# Side-chain changes in a minibinder against a bacterial BolA-like protein

The target is a BolA-like protein from bacteria.

Target sequence: MSLYSEIIDSLNKSIDPENIFLENESAMHNVPPDSETHFKLVIVADDFIGMSKLNRHKVIYKTLSEIMKKIHALSIQAFTKDEYKSNPIILNSPDCSKKHP

Starting binder sequence: GPPRLKRLNLYLFESEDALDPADADGVLTIRFDPATERATARLEVDGDPVPFDRPLTLDEVYAIARSMRSEFYVAEKLEYEQ

The predicted pose of the binder on its target:
């Protein structure tokens, strides 16, 4: 099973998400072809209501604790449904895209 | 010559206005071991640790730090060997 699939499965089991968007960004880094080392996650769930941004990160890192041993980096944007409706443009990965002007 | 870096603290903030380390929303502490060229990292949010607790290569440390800088505002503090 790919790390991509493991991340999705683990998040669905522990968090009741409305949406998950996961991108393998490894090709933007100096890594071998077909690597699964760098991921961008956008997750939408009302489990995050009342949580600070850092506490949402904490929950996700704990959910993915075994996967975090196998990857180099995970970038996280975690929203409630209301937050996501207010700013859908955040789904893009602007930091990685802006390194290629 | 310059002293060797022993520890790096990344103070994490959710807003730009809160860059005083005493007001940080979280702290990533990285301890370097120059003998092995490895580090350990520990993230604390509200005093609770997060499972980053494994030996890391310097490349892994840099990737974690870049990920934190992409999502938060960061103030750095460095501690050097005496």
């Amino acid at each position: 099973m790919s790390l991509y699939s493991e991340i999705i499965d683990s998040l669905n089991k522990s968090i009741d998400p409305e949406n998950i968007f996961l991108e393998n960004e490894s090709a933007m880094h100096n890594v071998p072809p077909d690597s699964e080392t760098h991921f961008k996650l956008v997750i939408v769930a009302d489990d995050f209501i009342g949580m600070s941004k850092l506490n949402r990160h904490k929950v996700i890192y704990k959910t993915l604790s075994e996967i975090m041993k196998k990857i180099h980096a995970l970038s996280i944007q975690a929203f409630t449904k209301d937050e996501y409706k207010s700013n859908p443009i955040i789904l893009n990965s602007p930091d990685c895209s802006k390194k290629h002007p | 010559g310059p002293p060797r870096l022993k520890r790096l603290n990344l103070y994490l903030f959710e807003s730009e206005d809160a860059l005083d380390p005493a007001d940080a929303d979280g702290v990533l502490t990285i301890r370097f071991d120059p003998a092995t060229e490895r580090a350990t990292a520990r993230l604390e949010v509200d005093g609770d640790p997060v499972p980053f607790d494994r030996p890391l290569t310097l490349d892994e440390v840099y990737a974690i730090a870049r990920s934190m800088r992409s999502e938060f505002y960061v103030a750095e503090k460095l501690e050097y060997e005496q």

All structures and shifts in binding described here are computational predictions, not experimental observations.

## 1. Phe52→Tyr

Binder Phe52 lies in a loop, and its contacts are unknown because the starting design cannot be placed reliably on the target. With tyrosine, computed binding is about the same. The added hydroxyl leaves the placement just as uncertain, and the starting design remains the template for further changes.

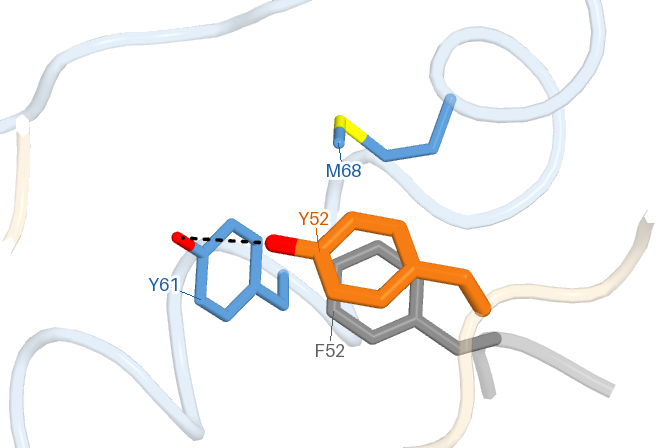
Phe52→Tyr near target Tyr61 and Met68, with the old side chain in gray, the new one in orange and target residues in blue. These views use one predicted model apiece and draw its polar contacts as dashes; some don't hold up in repeat predictions, and the text doesn't count them.

## 2. Glu60→Asp

Glu60, in the binder's first helix, likewise has no contacts that can be assigned. Shortened to aspartate, it gives a design that ranks far better and becomes the template. The binder now takes a defined position, with Asp60 hydrogen bonding to target His38 and His72 and resting against the latter. Since the charge is unchanged, the gain probably comes from the shorter side chain placing its carboxylate where both histidines can reach it.

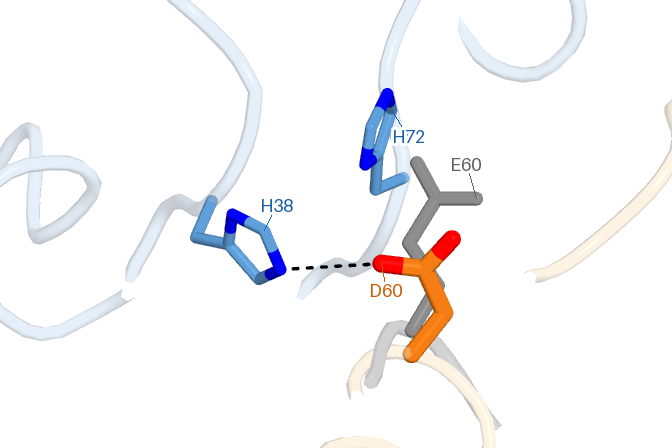
Glu60→Asp beside target His38 and His72, with the old binder superimposed on the new pose.

## 3. Ala63→Tyr/Ser67→Gly

In the same binder helix, Ala63 grazes target His29, His38 and Ala73, while Ser67 lies against target Ser75. The double change scores level with the template and is not kept.

Tyr63 contacts target Glu25, His29, His38, Ala73 and Ser75, and hydrogen bonds to Glu25 and the Phe39 backbone. Gly67 hardly reaches Ser75, and binder Met68 loses its packing with target Tyr61. A gain from the ring may be offset by glycine, which tends to destabilize helices, but the two effects are not separated.

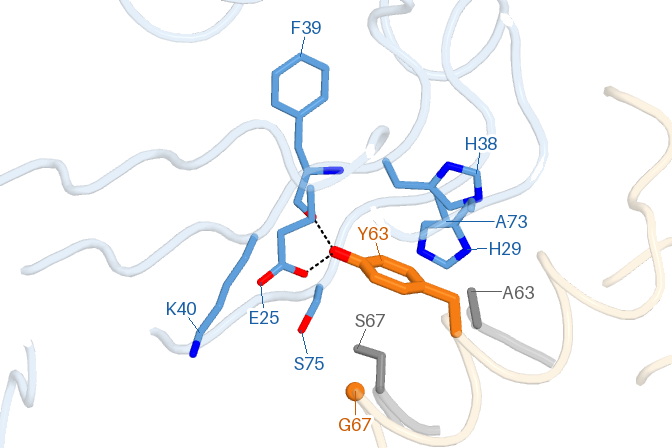
Ala63→Tyr/Ser67→Gly with target Glu25, His29, His38, Phe39, Ala73 and Ser75.

## 4. Glu44→Asp

Glu44, on the binder's third strand, makes no lasting contact with the target. Computed binding goes up with aspartate, and the change is carried forward. Asp44 has no steady partner on the target either, so the contacts do not explain the gain.

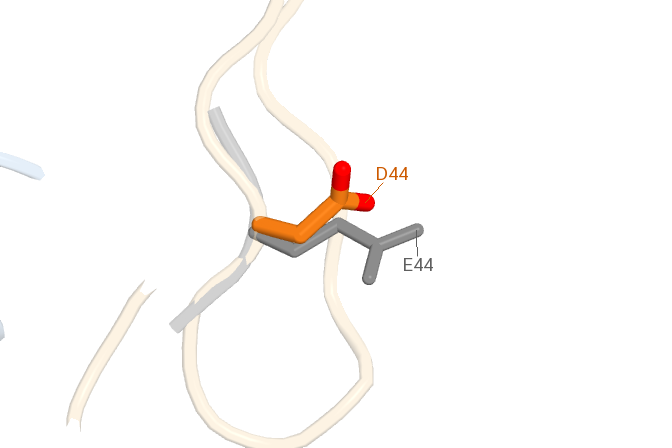
Glu44→Asp, with no target residue near enough to be shown.

## 5. Ala63→Tyr/Ser70→Arg

Binder Ala63 only brushes target His29, His38 and Ala73, and Ser70, farther along the binder helix, has no stable target contact. This design scores above the template and replaces it.

Tyr63 again hydrogen bonds to target Glu25 and the Phe39 backbone, and fits against His29, His38, Ala73 and Ser75. Arg70 hydrogen bonds to target Ser75 and touches Gln77, although it comes close to the like charge of Lys40. Both larger side chains plausibly help by reaching unused surface, and neither can be credited alone.

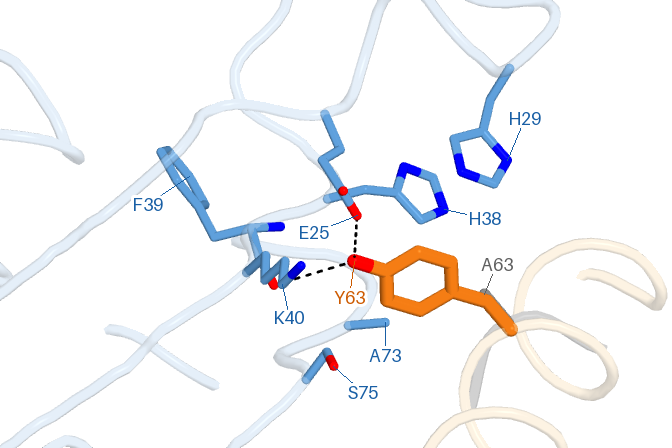
Ala63→Tyr among target Glu25, His29, His38, Phe39, Ala73 and Ser75.

## 6. Asp48→Ala/Asp60→Phe

Asp48, on the binder's fourth strand, forms salt bridges with target Lys58 and Lys62, and binder Asp60 hydrogen bonds to target His38 and His72. Computed binding goes down sharply when both are replaced, and the template stays. The binder can no longer be positioned with confidence. Neither nonpolar side chain can reproduce a carboxylate's bonds, which likely explains the loss, although the share of each is unknown.

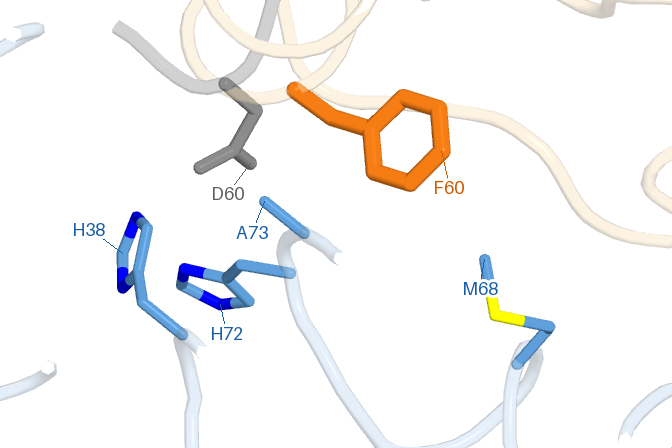
Asp60→Phe with target His38, Met68, His72 and Ala73.

## 7. Tyr63→Phe

Binder Tyr63 combines ring packing with hydrogen bonds to target Glu25 and the Phe39 backbone. Without its hydroxyl the design ranks about the same, and tyrosine is retained. Phe63 makes neither hydrogen bond but sits against target His29, His38, Ala73, Leu74 and Ser75. This suggests that the ring's packing matters more than the polar bonds.

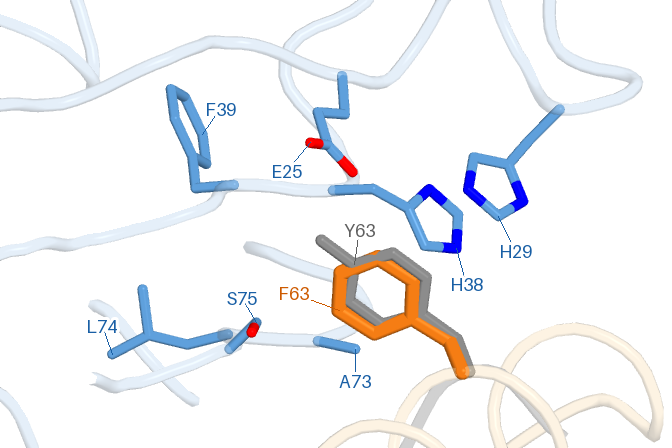
Tyr63→Phe with target Glu25, His29, His38, Phe39, Ala73, Leu74 and Ser75.

## 8. Asp53→Pro/Ile64→Leu

Binder loop residue Asp53 makes only glancing contact with target Lys69, and Ile64 in the binder helix leans on target Ala73. The pair raises computed binding, and both changes enter the template.

Pro53 nestles against target Met68 and Lys69, whereas Leu64 just skims target Tyr61 and Leu74. Elsewhere, binder Asp46 gains a hydrogen bond to target Asn55. Proline may stiffen the loop while offering a compact nonpolar surface, but its effect is not isolated from that of leucine.

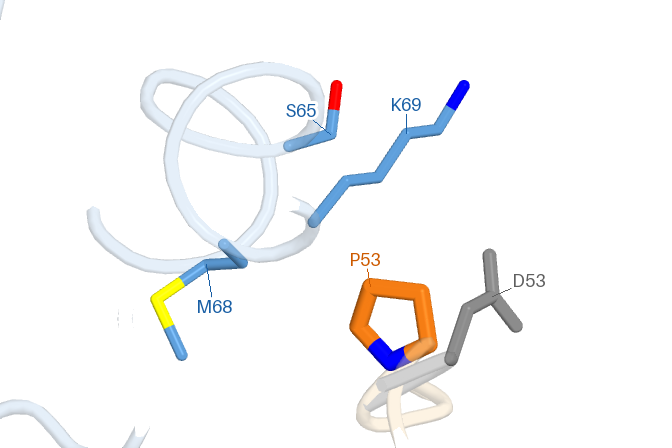
Asp53→Pro next to target Ser65, Met68 and Lys69.

## 9. Asp60→Glu/Met68→Trp

In the binder helix, Asp60 links target His38 and His72, and the binder's own Met68 lightly touches target His57 and Tyr61. The design scores far below the template and is dropped.

Glu60 keeps the bond to His72 but loses His38, while Trp68 covers target Leu54, His57 and Tyr61. Binder Asp59 loses its hold on target His29, and binder Asp48 its packing with target Lys58. In light of design 2, the longer acid is a likely cause, although the bulky tryptophan may also contribute.

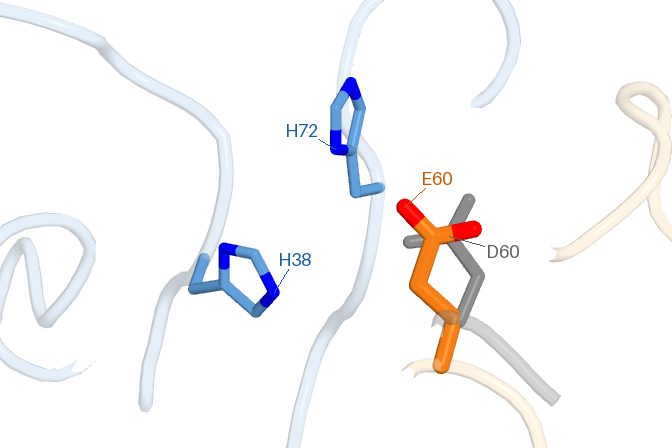
Asp60→Glu beside target His38 and His72.

## 10. Tyr63→Glu

The ring of binder Tyr63 spans target His29, His38, Ala73 and Ser75. With glutamate in its place the design ranks worse, so the template is unchanged. Glu63 packs only against His29, and binder Asp60 loses its hydrogen bond to target His72. A flexible acid probably cannot fill the space as a ring does, and target Glu25 may repel it.

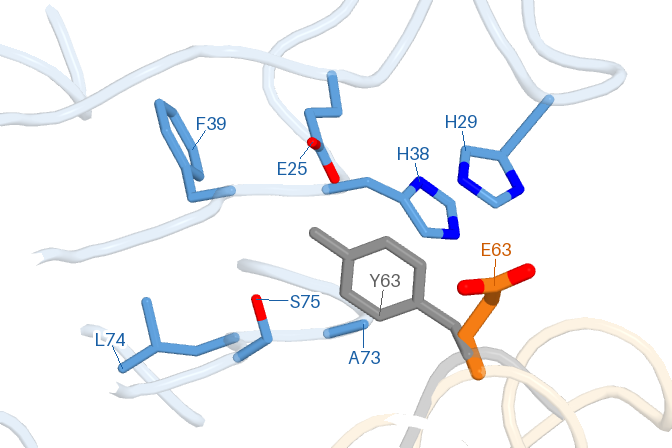
Tyr63→Glu with target Glu25, His29, His38, Ala73 and Ser75.

## 11. Phe72→Asp

Phe72, in the loop after the binder helix, rests on target Lys53, Leu54 and His57. Computed binding falls steeply with aspartate, and the change is rejected.

Asp72 forms a salt bridge with Lys53, but the binder shifts. Its Arg54 gains hydrogen bonds to the target backbone, while its Asp48 loses the salt bridges to target Lys58 and Lys62. The new polar bonds apparently cannot make up for the lost ring packing and charge pairs.

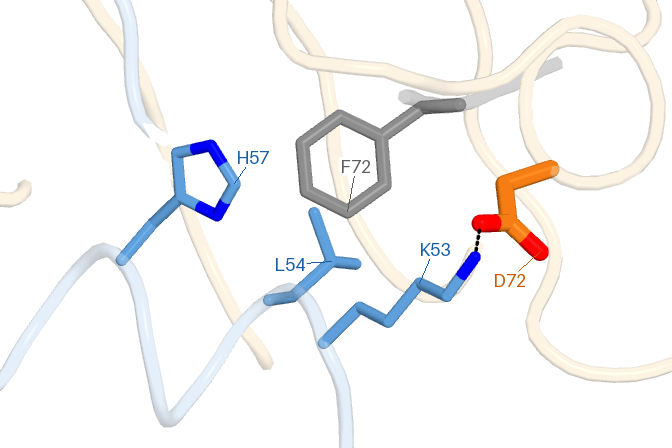
Phe72→Asp with target Lys53, Leu54 and His57.

## 12. Glu14→Trp/Pro53→Trp

Both positions are in binder loops: Glu14 hydrogen bonds to the backbone of target Lys53 and Leu54, and Pro53 contacts target Met68 and Lys69. The design ranks far worse and is set aside.

Trp14 touches only target Ser52. Trp53 retains proline's partners and adds packing and a backbone hydrogen bond at target Ser65. The cost may lie in losing glutamate's hydrogen bonds, in losing proline's restraint on the loop, or in both.

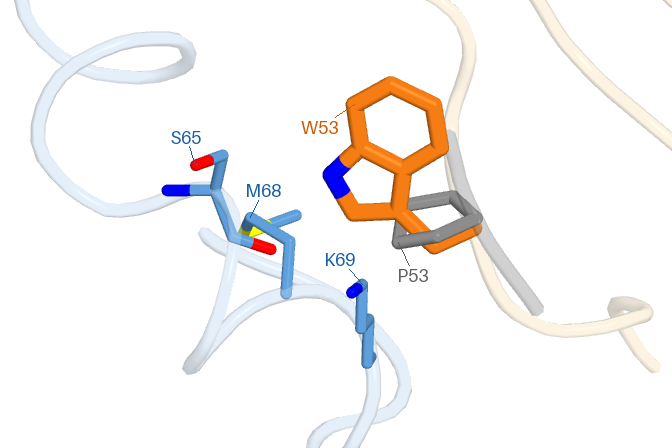
Pro53→Trp near target Ser65, Met68 and Lys69.

## 13. Asp48→Gly/Tyr63→Arg

Binder Asp48 pairs with target Lys58 and Lys62, while binder Tyr63 lies across target His29, His38, Ala73 and Ser75. Together the changes score far below the template, and neither is kept.

Gly48 forms no salt bridges and scarcely meets Lys58. Arg63 gains a salt bridge to target Glu25 and a hydrogen bond to His29, but gives up the ring's other packing partners. Binder Asp46 and Asp60 lose their bonds to target Asn55 and His72, respectively. Either change could account for the decline.

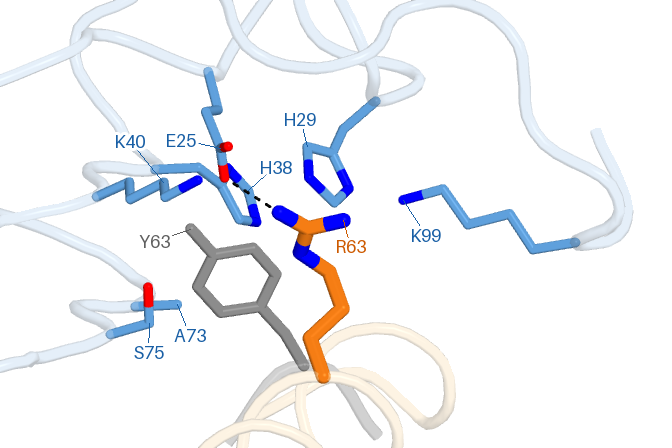
Tyr63→Arg with target Glu25, His29, His38, Lys40, Ala73, Ser75 and Lys99.

## 14. Tyr63→Arg

Here binder Tyr63, with its ring against target His29, His38, Ala73 and Ser75, is replaced alone. Computed binding goes down, and the template stands. Arg63 touches and hydrogen bonds to His29 only, and binder Asp60 parts from target His72, again suggesting that a flexible charged chain substitutes poorly for a ring. The drop is smaller than in design 13, which implies that Asp48→Gly carries a cost of its own.

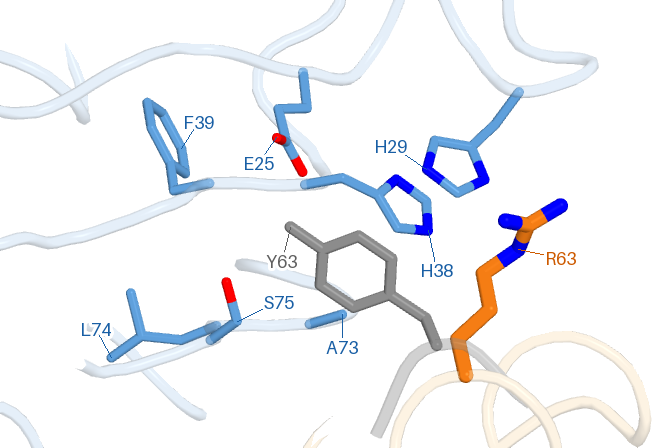
Tyr63→Arg with target Glu25, His29, His38, Phe39, Ala73 and Ser75.

## 15. Tyr63→Phe/Ala75→Ser

Binder Tyr63 hydrogen bonds to target Glu25 and the Phe39 backbone, whereas Ala75, on the binder's fifth strand, has no persistent target contact. Computed binding is essentially unchanged, and the pair is not adopted. Phe63 packs as in design 7, and the new serine finds no steady partner. Binder Ser67 gains a hydrogen bond to target Ser75. The result supports the view that the tyrosine hydroxyl is dispensable.

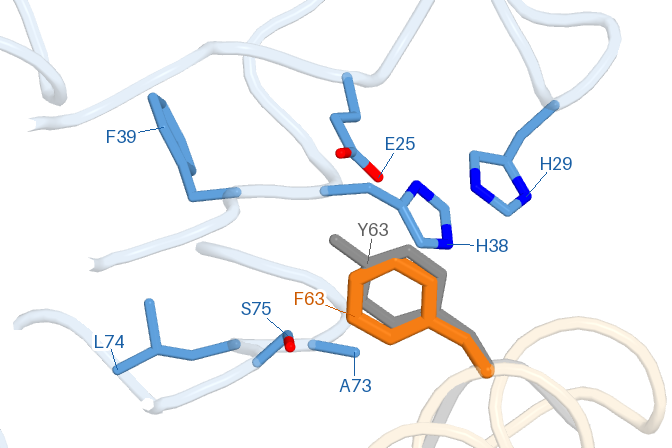
Tyr63→Phe among target His29, His38, Ala73, Leu74 and Ser75.

## 16. Phe52→Lys

In the template, binder loop residue Phe52 lies against target Tyr61 and Met68. The lysine design ranks worse and is discarded. Lys52 still touches Met68 and hydrogen bonds to the target backbone at Met68, Ile71 and His72, but both it and binder Leu43 lack packing with Tyr61. Covering this nonpolar patch seems to be worth more than the added hydrogen bonds.

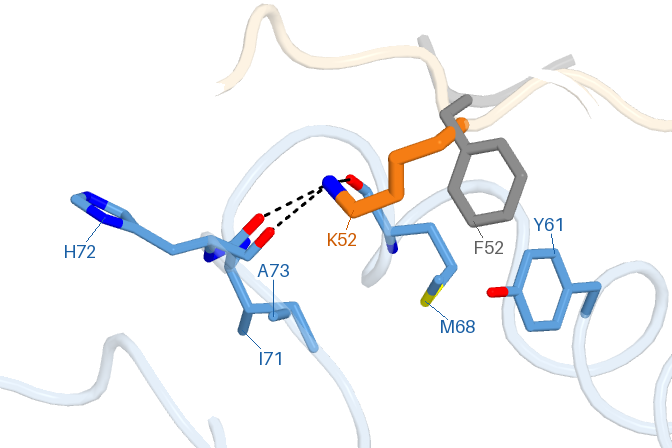
Phe52→Lys with target Tyr61, Met68, Ile71, His72 and Ala73.

## 17. Phe72→Arg

Binder Phe72 presents its ring to target Lys53, Leu54 and His57. Arginine scores below the template, so phenylalanine stays. Arg72 retains only Leu54, and neighboring binder Glu71 loses its contacts with Lys53 and His57. Arginine's long aliphatic stem may preserve some packing that aspartate cannot, which would fit a milder loss than in design 11.

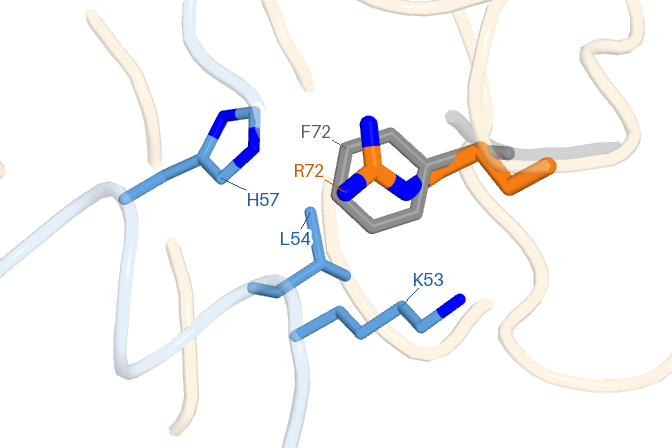
Phe72→Arg beside target Lys53, Leu54 and His57.

## 18. Arg54→Asn/Tyr63→Leu

Binder loop residue Arg54 lies along target His72, and binder Tyr63 covers target His29, His38, Ala73 and Ser75. Computed binding declines, and the changes are not carried forward.

Asn54 hydrogen bonds to the target backbone at Met68, Lys69 and Ile71. Leu63 reaches only His29, and binder Asp60 loses contact with His72. The pattern resembles the other replacements of the ring, hinting that hydrophobicity alone is insufficient, though Asn54 may share responsibility.

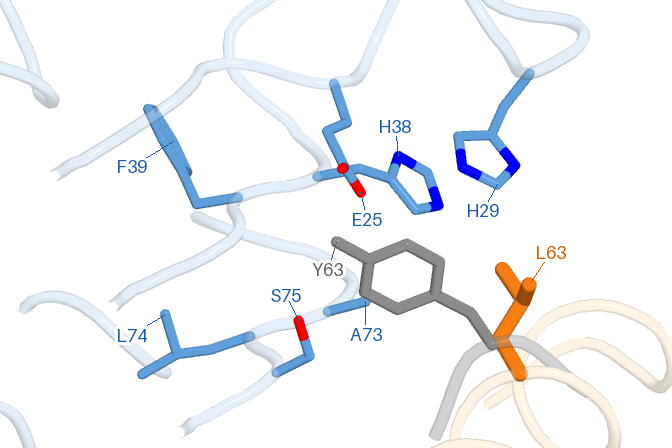
Tyr63→Leu with target Glu25, His29, His38, Ala73 and Ser75.

## The best design and what the predictions favor

Design 8 is the best overall, carrying Glu44→Asp/Asp53→Pro/Glu60→Asp/Ala63→Tyr/Ile64→Leu/Ser70→Arg. It ranks far better than the starting design, and its interface is predicted with confidence.

Final binder sequence: GPPRLKRLNLYLFESEDALDPADADGVLTIRFDPATERATARLDVDGDPVPFPRPLTLDDVYYLARSMRREFYVAEKLEYEQ

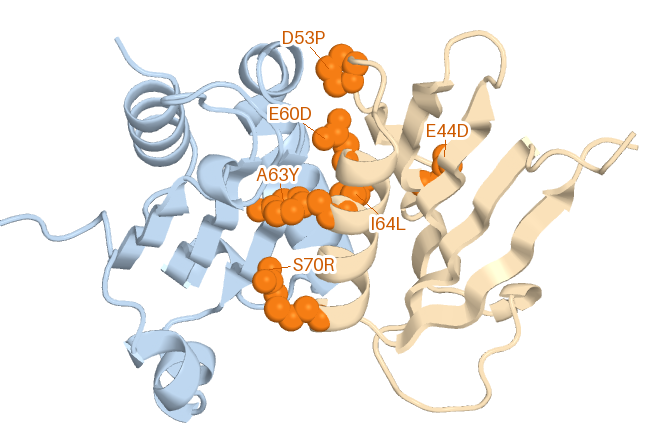
The final complex, with the target in pale blue, the binder in pale orange and side chains that differ from the start as orange spheres.

On the binder helix, the predictions favor a short acid at position 60 to bridge target His38 and His72, and an aromatic ring, tyrosine or phenylalanine, at 63 against target His29, His38, Ala73 and Ser75. In the binder loops they favor phenylalanine at 52, over target Tyr61 and Met68, and at 72, over target Lys53, Leu54 and His57. Binder Asp48 appears to add an anchor at target Lys58 and Lys62. Support for binder Glu14, Pro53, Leu64 and Arg70 comes only from paired changes, and the benefit of Asp44 is unexplained.

The predictions disfavor lengthening binder Asp60, removing the charge of Asp48, and exchanging the rings at 52, 63 or 72 for charged side chains. In these designs, new hydrogen bonds or salt bridges do not restore the computed binding that is lost with aromatic packing.